# Fitting a minibinder to a loop and strand of a DUF6036 protein

A phenylalanine in a loop, just ahead of a strand, is the most distinctive residue at this site on the target, a DUF6036 domain-containing protein from Cytophagales. A 73-residue minibinder meets the site with a helix and a strand of its own. All structures and outcomes described here are computed predictions, and none has been measured.

Target sequence: MHTASKLYHANPKNPPKSMDIADSDVEQLLESLNRHQVQYLLVGGMAGVVHGHVRTTQDMDIWLKSDDQNKANLIQALDENGVAGAAYLKDVPLIFGWTSVAVGKYGFTLDMGYSLKAFGEIDFDVCYERAIDATFDGITFKVIHLNDLIAEKKATNRPKDQIDVDELIKIKDRNAE

Starting binder: MTKAQKTFFEVLYLLDELSKKYPDSDLHLKIFSKNHLIAEFKYKDLEIELELKDNKVTLEIEYNGETFKFDAN

Predicted starting complex, target first:
Amino acid sequence: MHTASKLYHANPKNPPKSMDIADSDVEQLLESLNRHQVQYLLVGGMAGVVHGHVRTTQDMDIWLKSDDQNKANLIQALDENGVAGAAYLKDVPLIFGWTSVAVGKYGFTLDMGYSLKAFGEIDFDVCYERAIDATFDGITFKVIHLNDLIAEKKATNRPKDQIDVDELIKIKDRNAE
Amino acid sequence: MTKAQKTFFEVLYLLDELSKKYPDSDLHLKIFSKNHLIAEFKYKDLEIELELKDNKVTLEIEYNGETFKFDAN
């Protein structure tokens, strides 16, 4: 039960995102991803928050383009952000299903994958083309399109995802008005 | 890579092959450091946890509520 989170979001004066503990670490990672030209899409809970589904989330989930150059670029960004063993990953595959690392001073969790439940590796470029840009403290980052996020949560279909789908559909309906 | 690190990845590659053969499975690698990794494989009633920690590889298998633990020296 997230009573404190529910009360927090009921106050319109509070920030819409609950990333205060790791804000500098998230900013540094996003800046590094941009500087190294990593091709990725923000997905999962944080993507929902960007689209207006207000809830706390501390994990960052990214869908990565699967190619050797993008892997090399990503490893540079991870190495700059204090990810233990980033250089070690040059010689082995980075992604096994989903791969989690701790990033930055406070060690927030970054989850990485080459595919989603609704979308395979071959679908990345099409989803990337329709993705949206969002801004966090002046840093632009790529976010999966709302329709694709809904499709992904429908394919995952856990009870938590079903709740998210209901709210995201309401947001989609309001945007069409 | 150390011998333990090589062993960890050899087993992880087998888990990766299984995950591709069984699309309803989930494989998740957690990297805490170059010397601390955990891979989790889940398929129906089967859960496998592979851990590299302090140059030691352990394997834990849970099936139908029974747990089996194996160490690689």

That phenylalanine is the target's F96, contacted at the start by binder L12, Y13 and D16 from the helix and L27 and L29 from the first strand. This strand forms backbone hydrogen bonds with target W98 and S100, and its I31 rests against target L89, T99 and V101. Binder M1 and F9 meet target Y88.

Each mutant is made from the running best, initially the starting binder, and compared with it. Below, residues numbered 84 or higher belong to the target, and all others to the binder.

## The pocket around target F96

Would the L27->S mutant outcompete the running best for the target? Yes, it is predicted to. This strand position keeps both its contact with F96 and its backbone hydrogen bond to W98. Binder L15 and A39 now reach F96 as well, while Y13 lets go of it. The smaller serine may leave room for the ring to settle further into the binder. L27->S is carried forward.

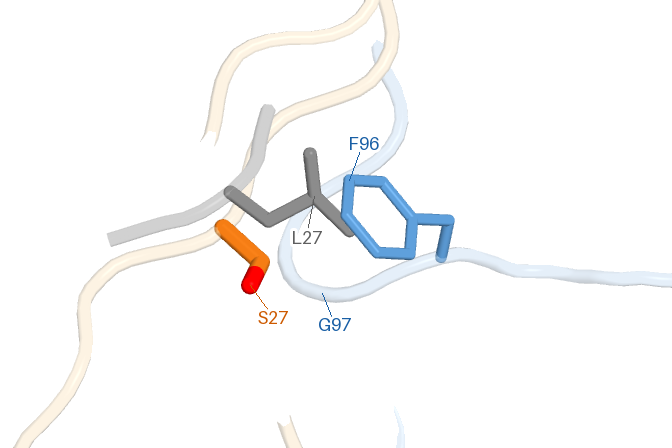
L27->S beside target F96 and G97, with the old side chain in gray, the new one in orange and target residues in blue. Each close-up shows one of several predicted models, with close polar atoms joined by dashes; the text counts only contacts that most of the models share.

Does D16->G make a stronger binder, a weaker binder or no difference? A much weaker binder, by prediction. Aspartate in the helix lies against F96, whereas glycine hardly reaches it. Binder L29 also loses F96 and picks up V92. Removing the side chain probably opens one wall of the pocket, and glycine's flexibility may loosen the helix.

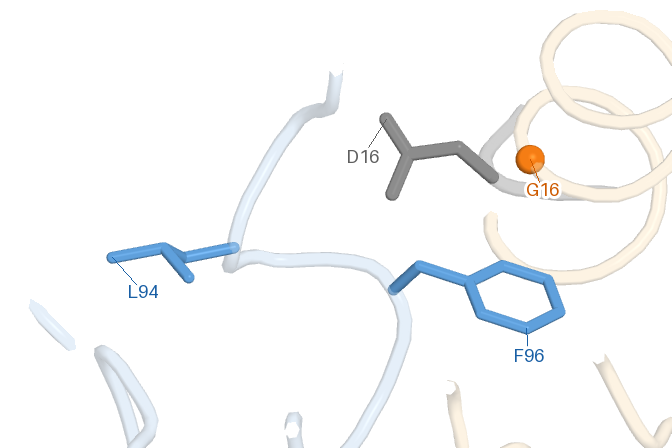
D16->G with target L94 and F96.

Does the L12->F mutant gain or lose affinity? Neither; its predicted affinity is about the same. The larger helix residue keeps F96 and adds P93. Binder Y13 gains a hydrogen bond to the D91 backbone, S19 reaches F96, and D16 moves from F96 to P93, while a backbone hydrogen bond from S25 to K117 disappears. The gains and losses appear to balance, and leucine stays.

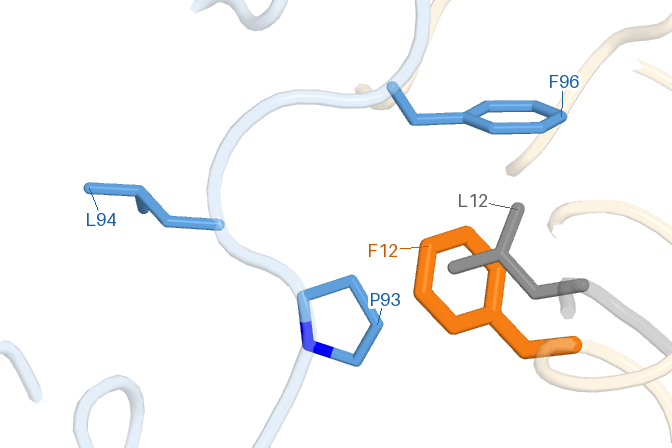
L12->F with target P93, L94 and F96.

Does binding survive L15->R with E40->Q intact? No, it is predicted to weaken. Arginine in the helix only grazes F96, and L12, L29 and A39 lose the ring, although S19 and K20 reach it. Position 40, on the second strand, goes from a marginal contact with F96 to nothing lasting. A charge may disturb the nonpolar pocket, but this pair alone cannot show which change is responsible.

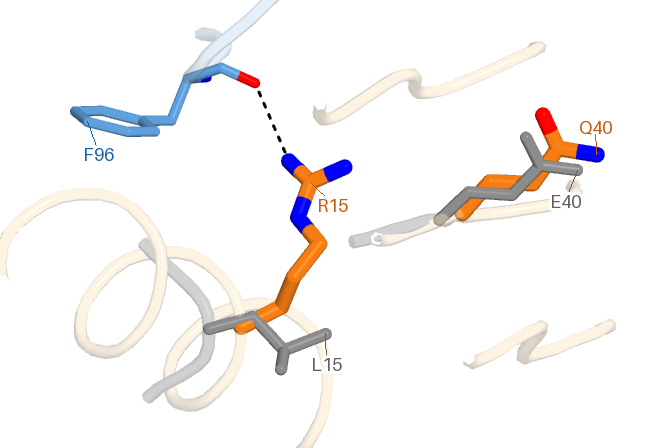
L15->R and E40->Q with target F96.

## The helix face and the paired strand

Would F9->L beat the running best to the target? Plausibly not; the two look evenly matched in the prediction. Phenylalanine in the helix contacts both Y88 and V92, and leucine keeps only V92. The ring's contact with Y88 therefore seems dispensable, at least with another nonpolar side chain in its place. The running best keeps F9.

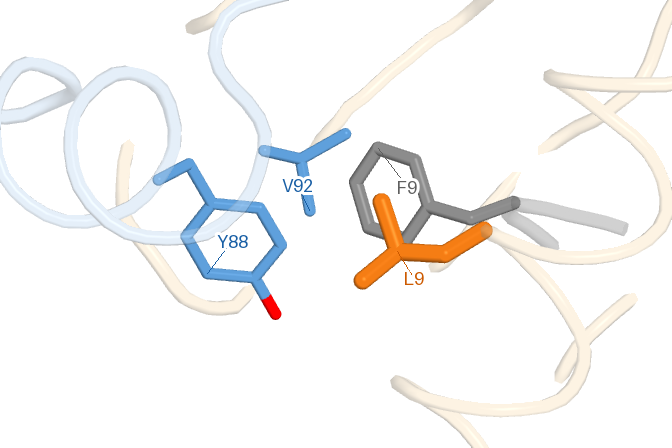
F9->L with target Y88 and V92.

Where does D24->E with L29->R belong: stronger, weaker or unchanged? Far weaker, as modelled. Arginine 29 preserves the backbone bonds to W98 and S100 and the contact with T99, but loses F96. Position 24, in a loop, gives up only a faint contact with K117. A charge in place of a pocket leucine is the likelier cause, though neither change is tried alone.

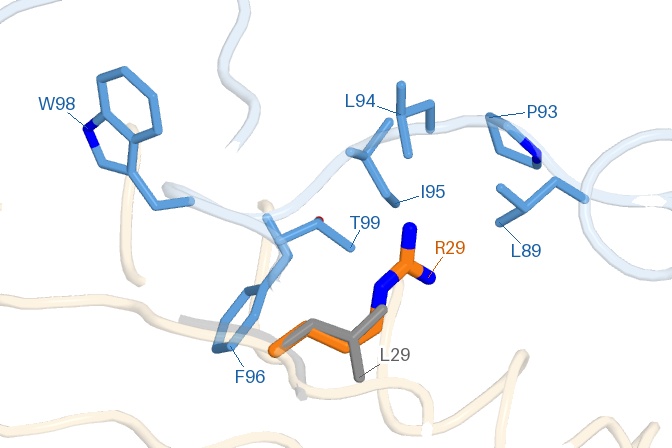
L29->R amid target residues including L89, F96, W98 and T99.

Is affinity gained or lost with L12->V and S27->Y together? A great deal is predicted to be lost. Both old side chains contact F96, but the mutant cannot be placed reliably on the target, so its contacts are unknown. Tyrosine might crowd the space that serine leaves open, and valine is shorter than leucine and less suited to a helix. Either change could contribute.

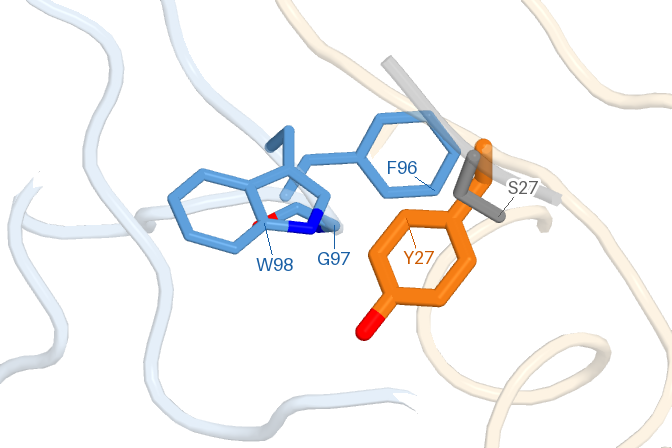
S27->Y, with the mutant laid onto the earlier design's pose, beside target F96, G97 and W98.

Does binding come through L15->R alone intact? No, the modelled binding weakens. Arginine again gives up most of leucine's contact with F96, and binder L12 and L29 lose the ring too. New contacts from S19 and K20 to F96, and a hydrogen bond from Q5 to Y88, do not make up for it. L15->R is thus enough to do harm without E40->Q, probably because a long, charged side chain lines this pocket poorly.

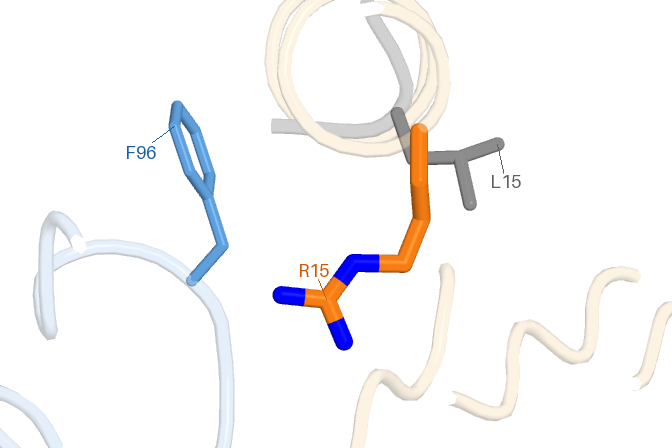
L15->R with target F96.

Would the mutant carrying L29->Y and I31->M outcompete the running best? No, it is predicted to lose by a wide margin. Both strand positions keep their backbone bonds, and tyrosine still contacts F96 and T99. Methionine retains L89 and V101 but loses T99. So small a difference in contacts does not explain so large a loss, and the blame cannot be divided between the changes.

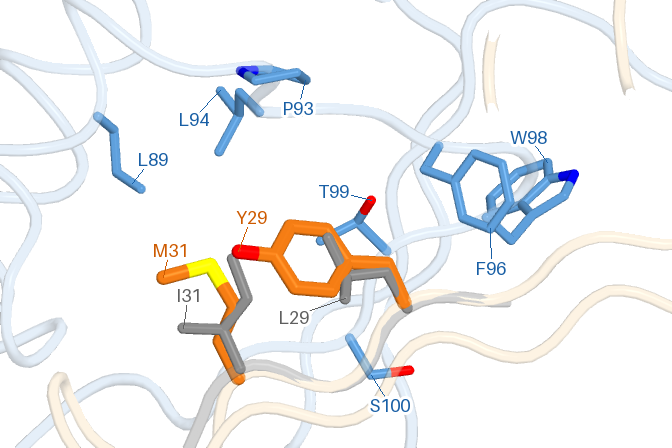
L29->Y and I31->M with target residues including L89, F96, T99 and S100.

## The charged rim and the pocket walls

Is the D26->N mutant a stronger binder, a weaker one or the same? About the same, by prediction. Aspartate in the first strand forms a salt bridge with K117, while neutral asparagine only brushes that lysine. The bridge seems to add little, as is common where water competes for charged groups. D26 stays.

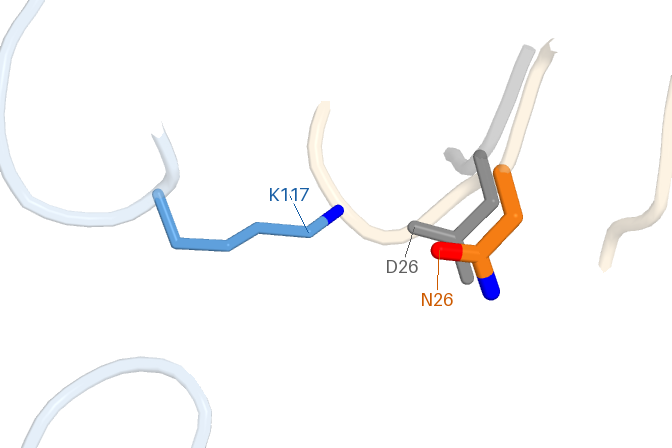
D26->N with target K117.

Does pairing L12->R with S27->D raise or lower affinity? It sharply lowers the predicted affinity. Arginine 12 still contacts F96, but aspartate 27 keeps only its backbone bond to W98. Binder L15, L29 and A39 all lose the ring. Charged groups are costly to bury and may disrupt the pocket, though the share of each change is unknown.

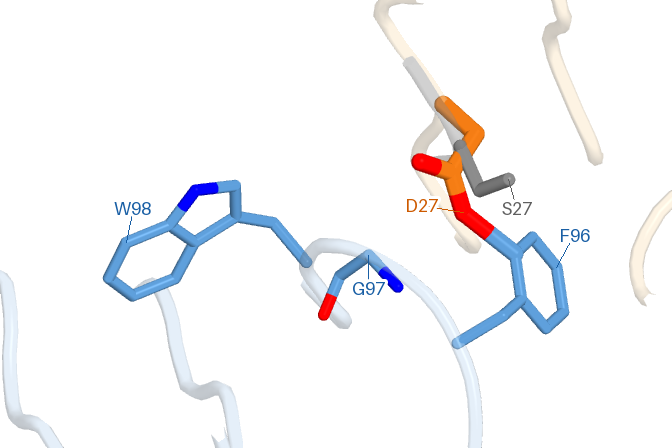
S27->D with target F96, G97 and W98.

Does binding withstand L29->V together with E40->K? No, it is expected to weaken greatly. L29 lies against F96 and T99 in the running best, while E40 scarcely reaches F96. The mutant has no dependable placement, so new contacts cannot be read. Valine may be too short to fill leucine's space, but the charge reversal at position 40 could also matter.

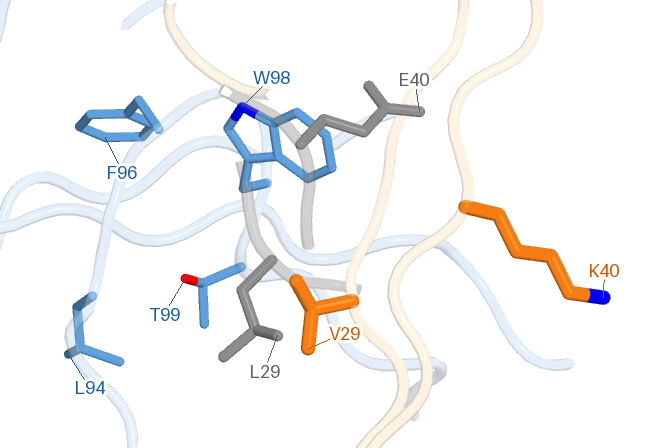
L29->V and E40->K with target L94, F96, W98 and T99.

Would L12->A with E40->W win the target from the running best? No, it falls far behind in the prediction. Alanine only skims I95 and F96, and tryptophan finds no lasting hold on the target. Binder Y13 and D16 gain contacts with I95, while I31 loses L89. Shrinking position 12 plausibly leaves a gap beside the ring, although the bulky tryptophan may have a cost of its own.

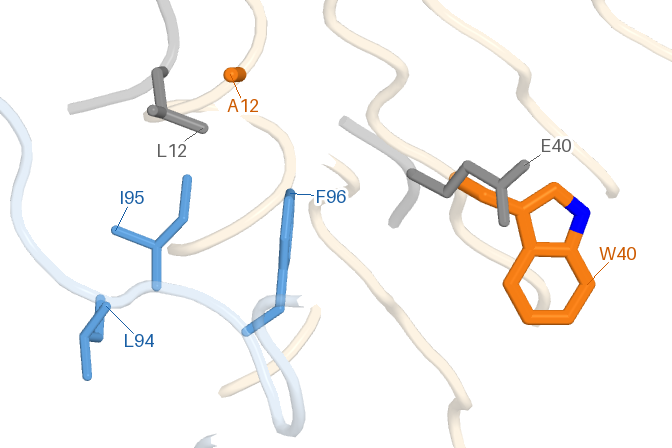
L12->A and E40->W with target L94, I95 and F96.

Do L15->F and A39->F together give a stronger binder, a weaker binder or no difference? A weaker binder, as computed. Position 39, on the second strand, still contacts F96, but position 15 no longer engages the target, and the S25 backbone bond to K117 is lost. The added rings may be more than the pocket can accommodate.

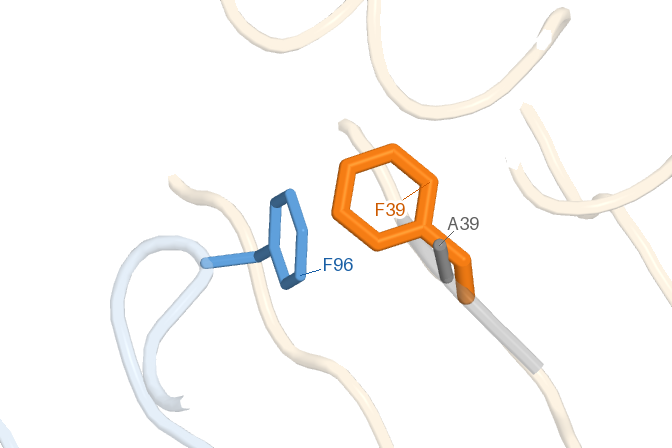
A39->F with target F96.

Does the mutant with L15->I and D24->V gain or lose affinity? It loses predicted affinity. Isoleucine fails to keep leucine's contact with F96, and position 24 trades a faint contact with K117 for one with F96. New hydrogen bonds join Q5 to Y88 and S27 to the G97 backbone, but S25 and D26 lose their bonds to K117 and I31 loses T99. Shape may matter at position 15 as well as nonpolar character, though D24->V clouds that inference.

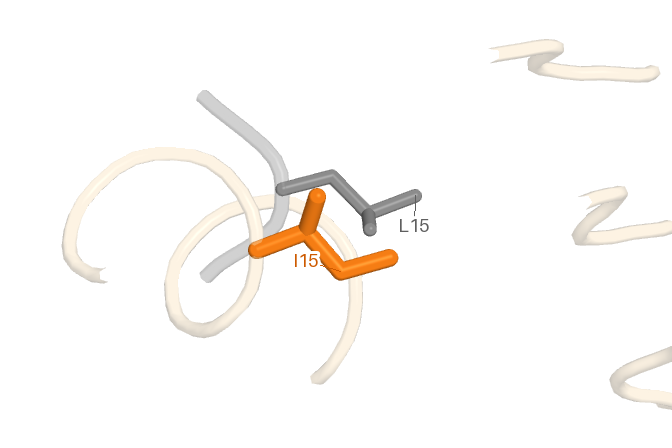
L15->I, with the old binder laid onto the new pose and no target residue near enough to be drawn.

## Target S100 and the loops around G85 and P93

Does binding survive K30->D intact? Yes, it is predicted to stay about level. Lysine and aspartate alike make only slight contact with S100, which may be why this strand position tolerates a reversed charge. Binder H28 gains a hydrogen bond to the W98 backbone, while S25 loses its bond to K117. The running best still carries only L27->S.

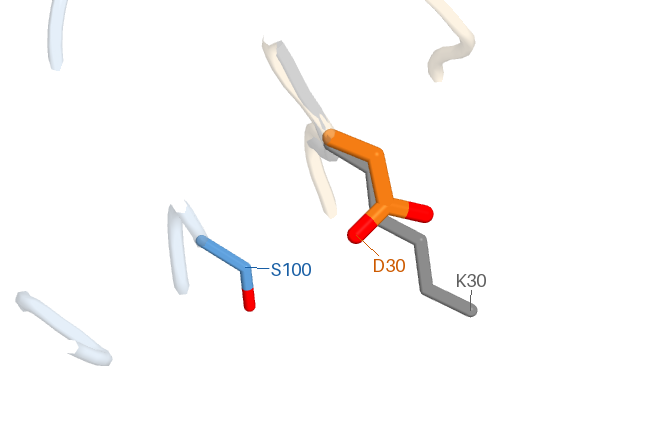
K30->D with target S100.

Would L12->Y with K34->D outcompete the running best? Yes, the prediction is that it would. Tyrosine keeps F96, adds contact with P93 and hydrogen-bonds to the P93 backbone. In a binder loop, position 34 exchanges lysine's contact with Y88 for a hydrogen bond to the G85 backbone. Y13 bonds to the D91 backbone, S19 reaches F96 and D16 shifts to P93, while S25 loses K117 and I31 loses L89.

Much of this rearrangement also appears with L12->F, which brings no predicted gain. That points to tyrosine's hydroxyl, the new aspartate or both, but no mutant separates them. Both changes are carried forward.

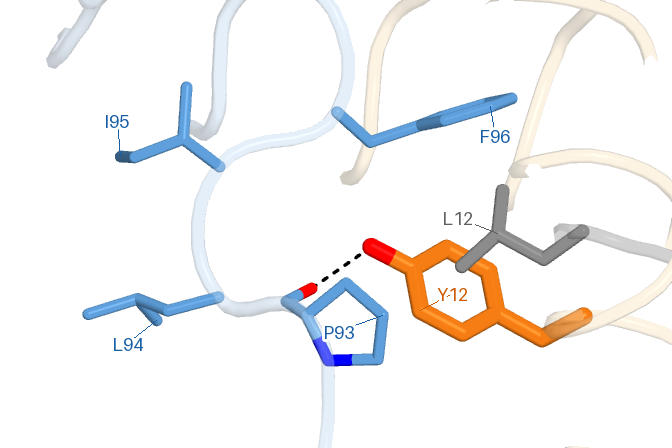
L12->Y with target P93, L94, I95 and F96.

## The interface as a whole

The best design overall combines L12->Y, L27->S and K34->D. It is predicted to bind far better than the starting binder, and its interface is modelled with confidence.

Final binder: MTKAQKTFFEVYYLLDELSKKYPDSDSHLKIFSDNHLIAEFKYKDLEIELELKDNKVTLEIEYNGETFKFDAN

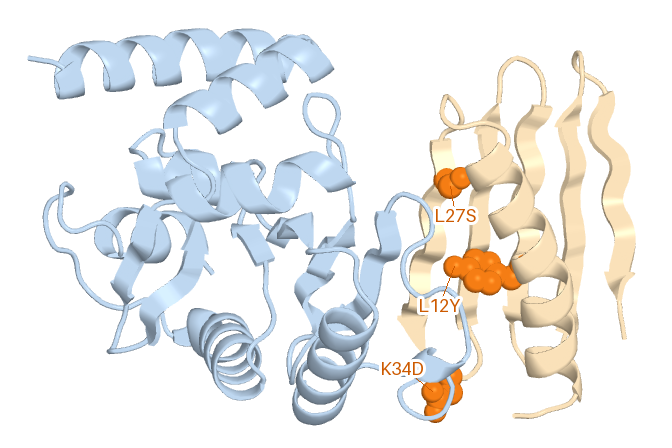
The whole final complex, with the target in pale blue, the binder in pale orange and side chains that differ from the start as orange spheres.

What does this target want from a binder? The predictions favor a fitted, largely nonpolar pocket for target F96, lined by binder Y12, L15, S19, S27, L29, A39 and F41. They favor a small, uncharged side chain at 27, leucines at 15 and 29, and leucine or an aromatic ring at 12. Beside the pocket, binder positions 27, 29 and 31 pair through their backbones with target W98 and S100, with isoleucine at 31 adding nonpolar contact. Tyrosine at 12 and aspartate at 34, favored as a pair, add hydrogen bonds to the backbone of the target's loops.

The predictions disfavor glycine at binder position 16 and arginine at 15. Mutants with paired changes also argue, less directly, against charges at 12, 27 or 29, shorter side chains at 12 or 29, and added bulk at 15, 27, 29 or 39. There is more freedom at binder positions 9, 26 and 30, where the changes tried leave predicted binding about the same.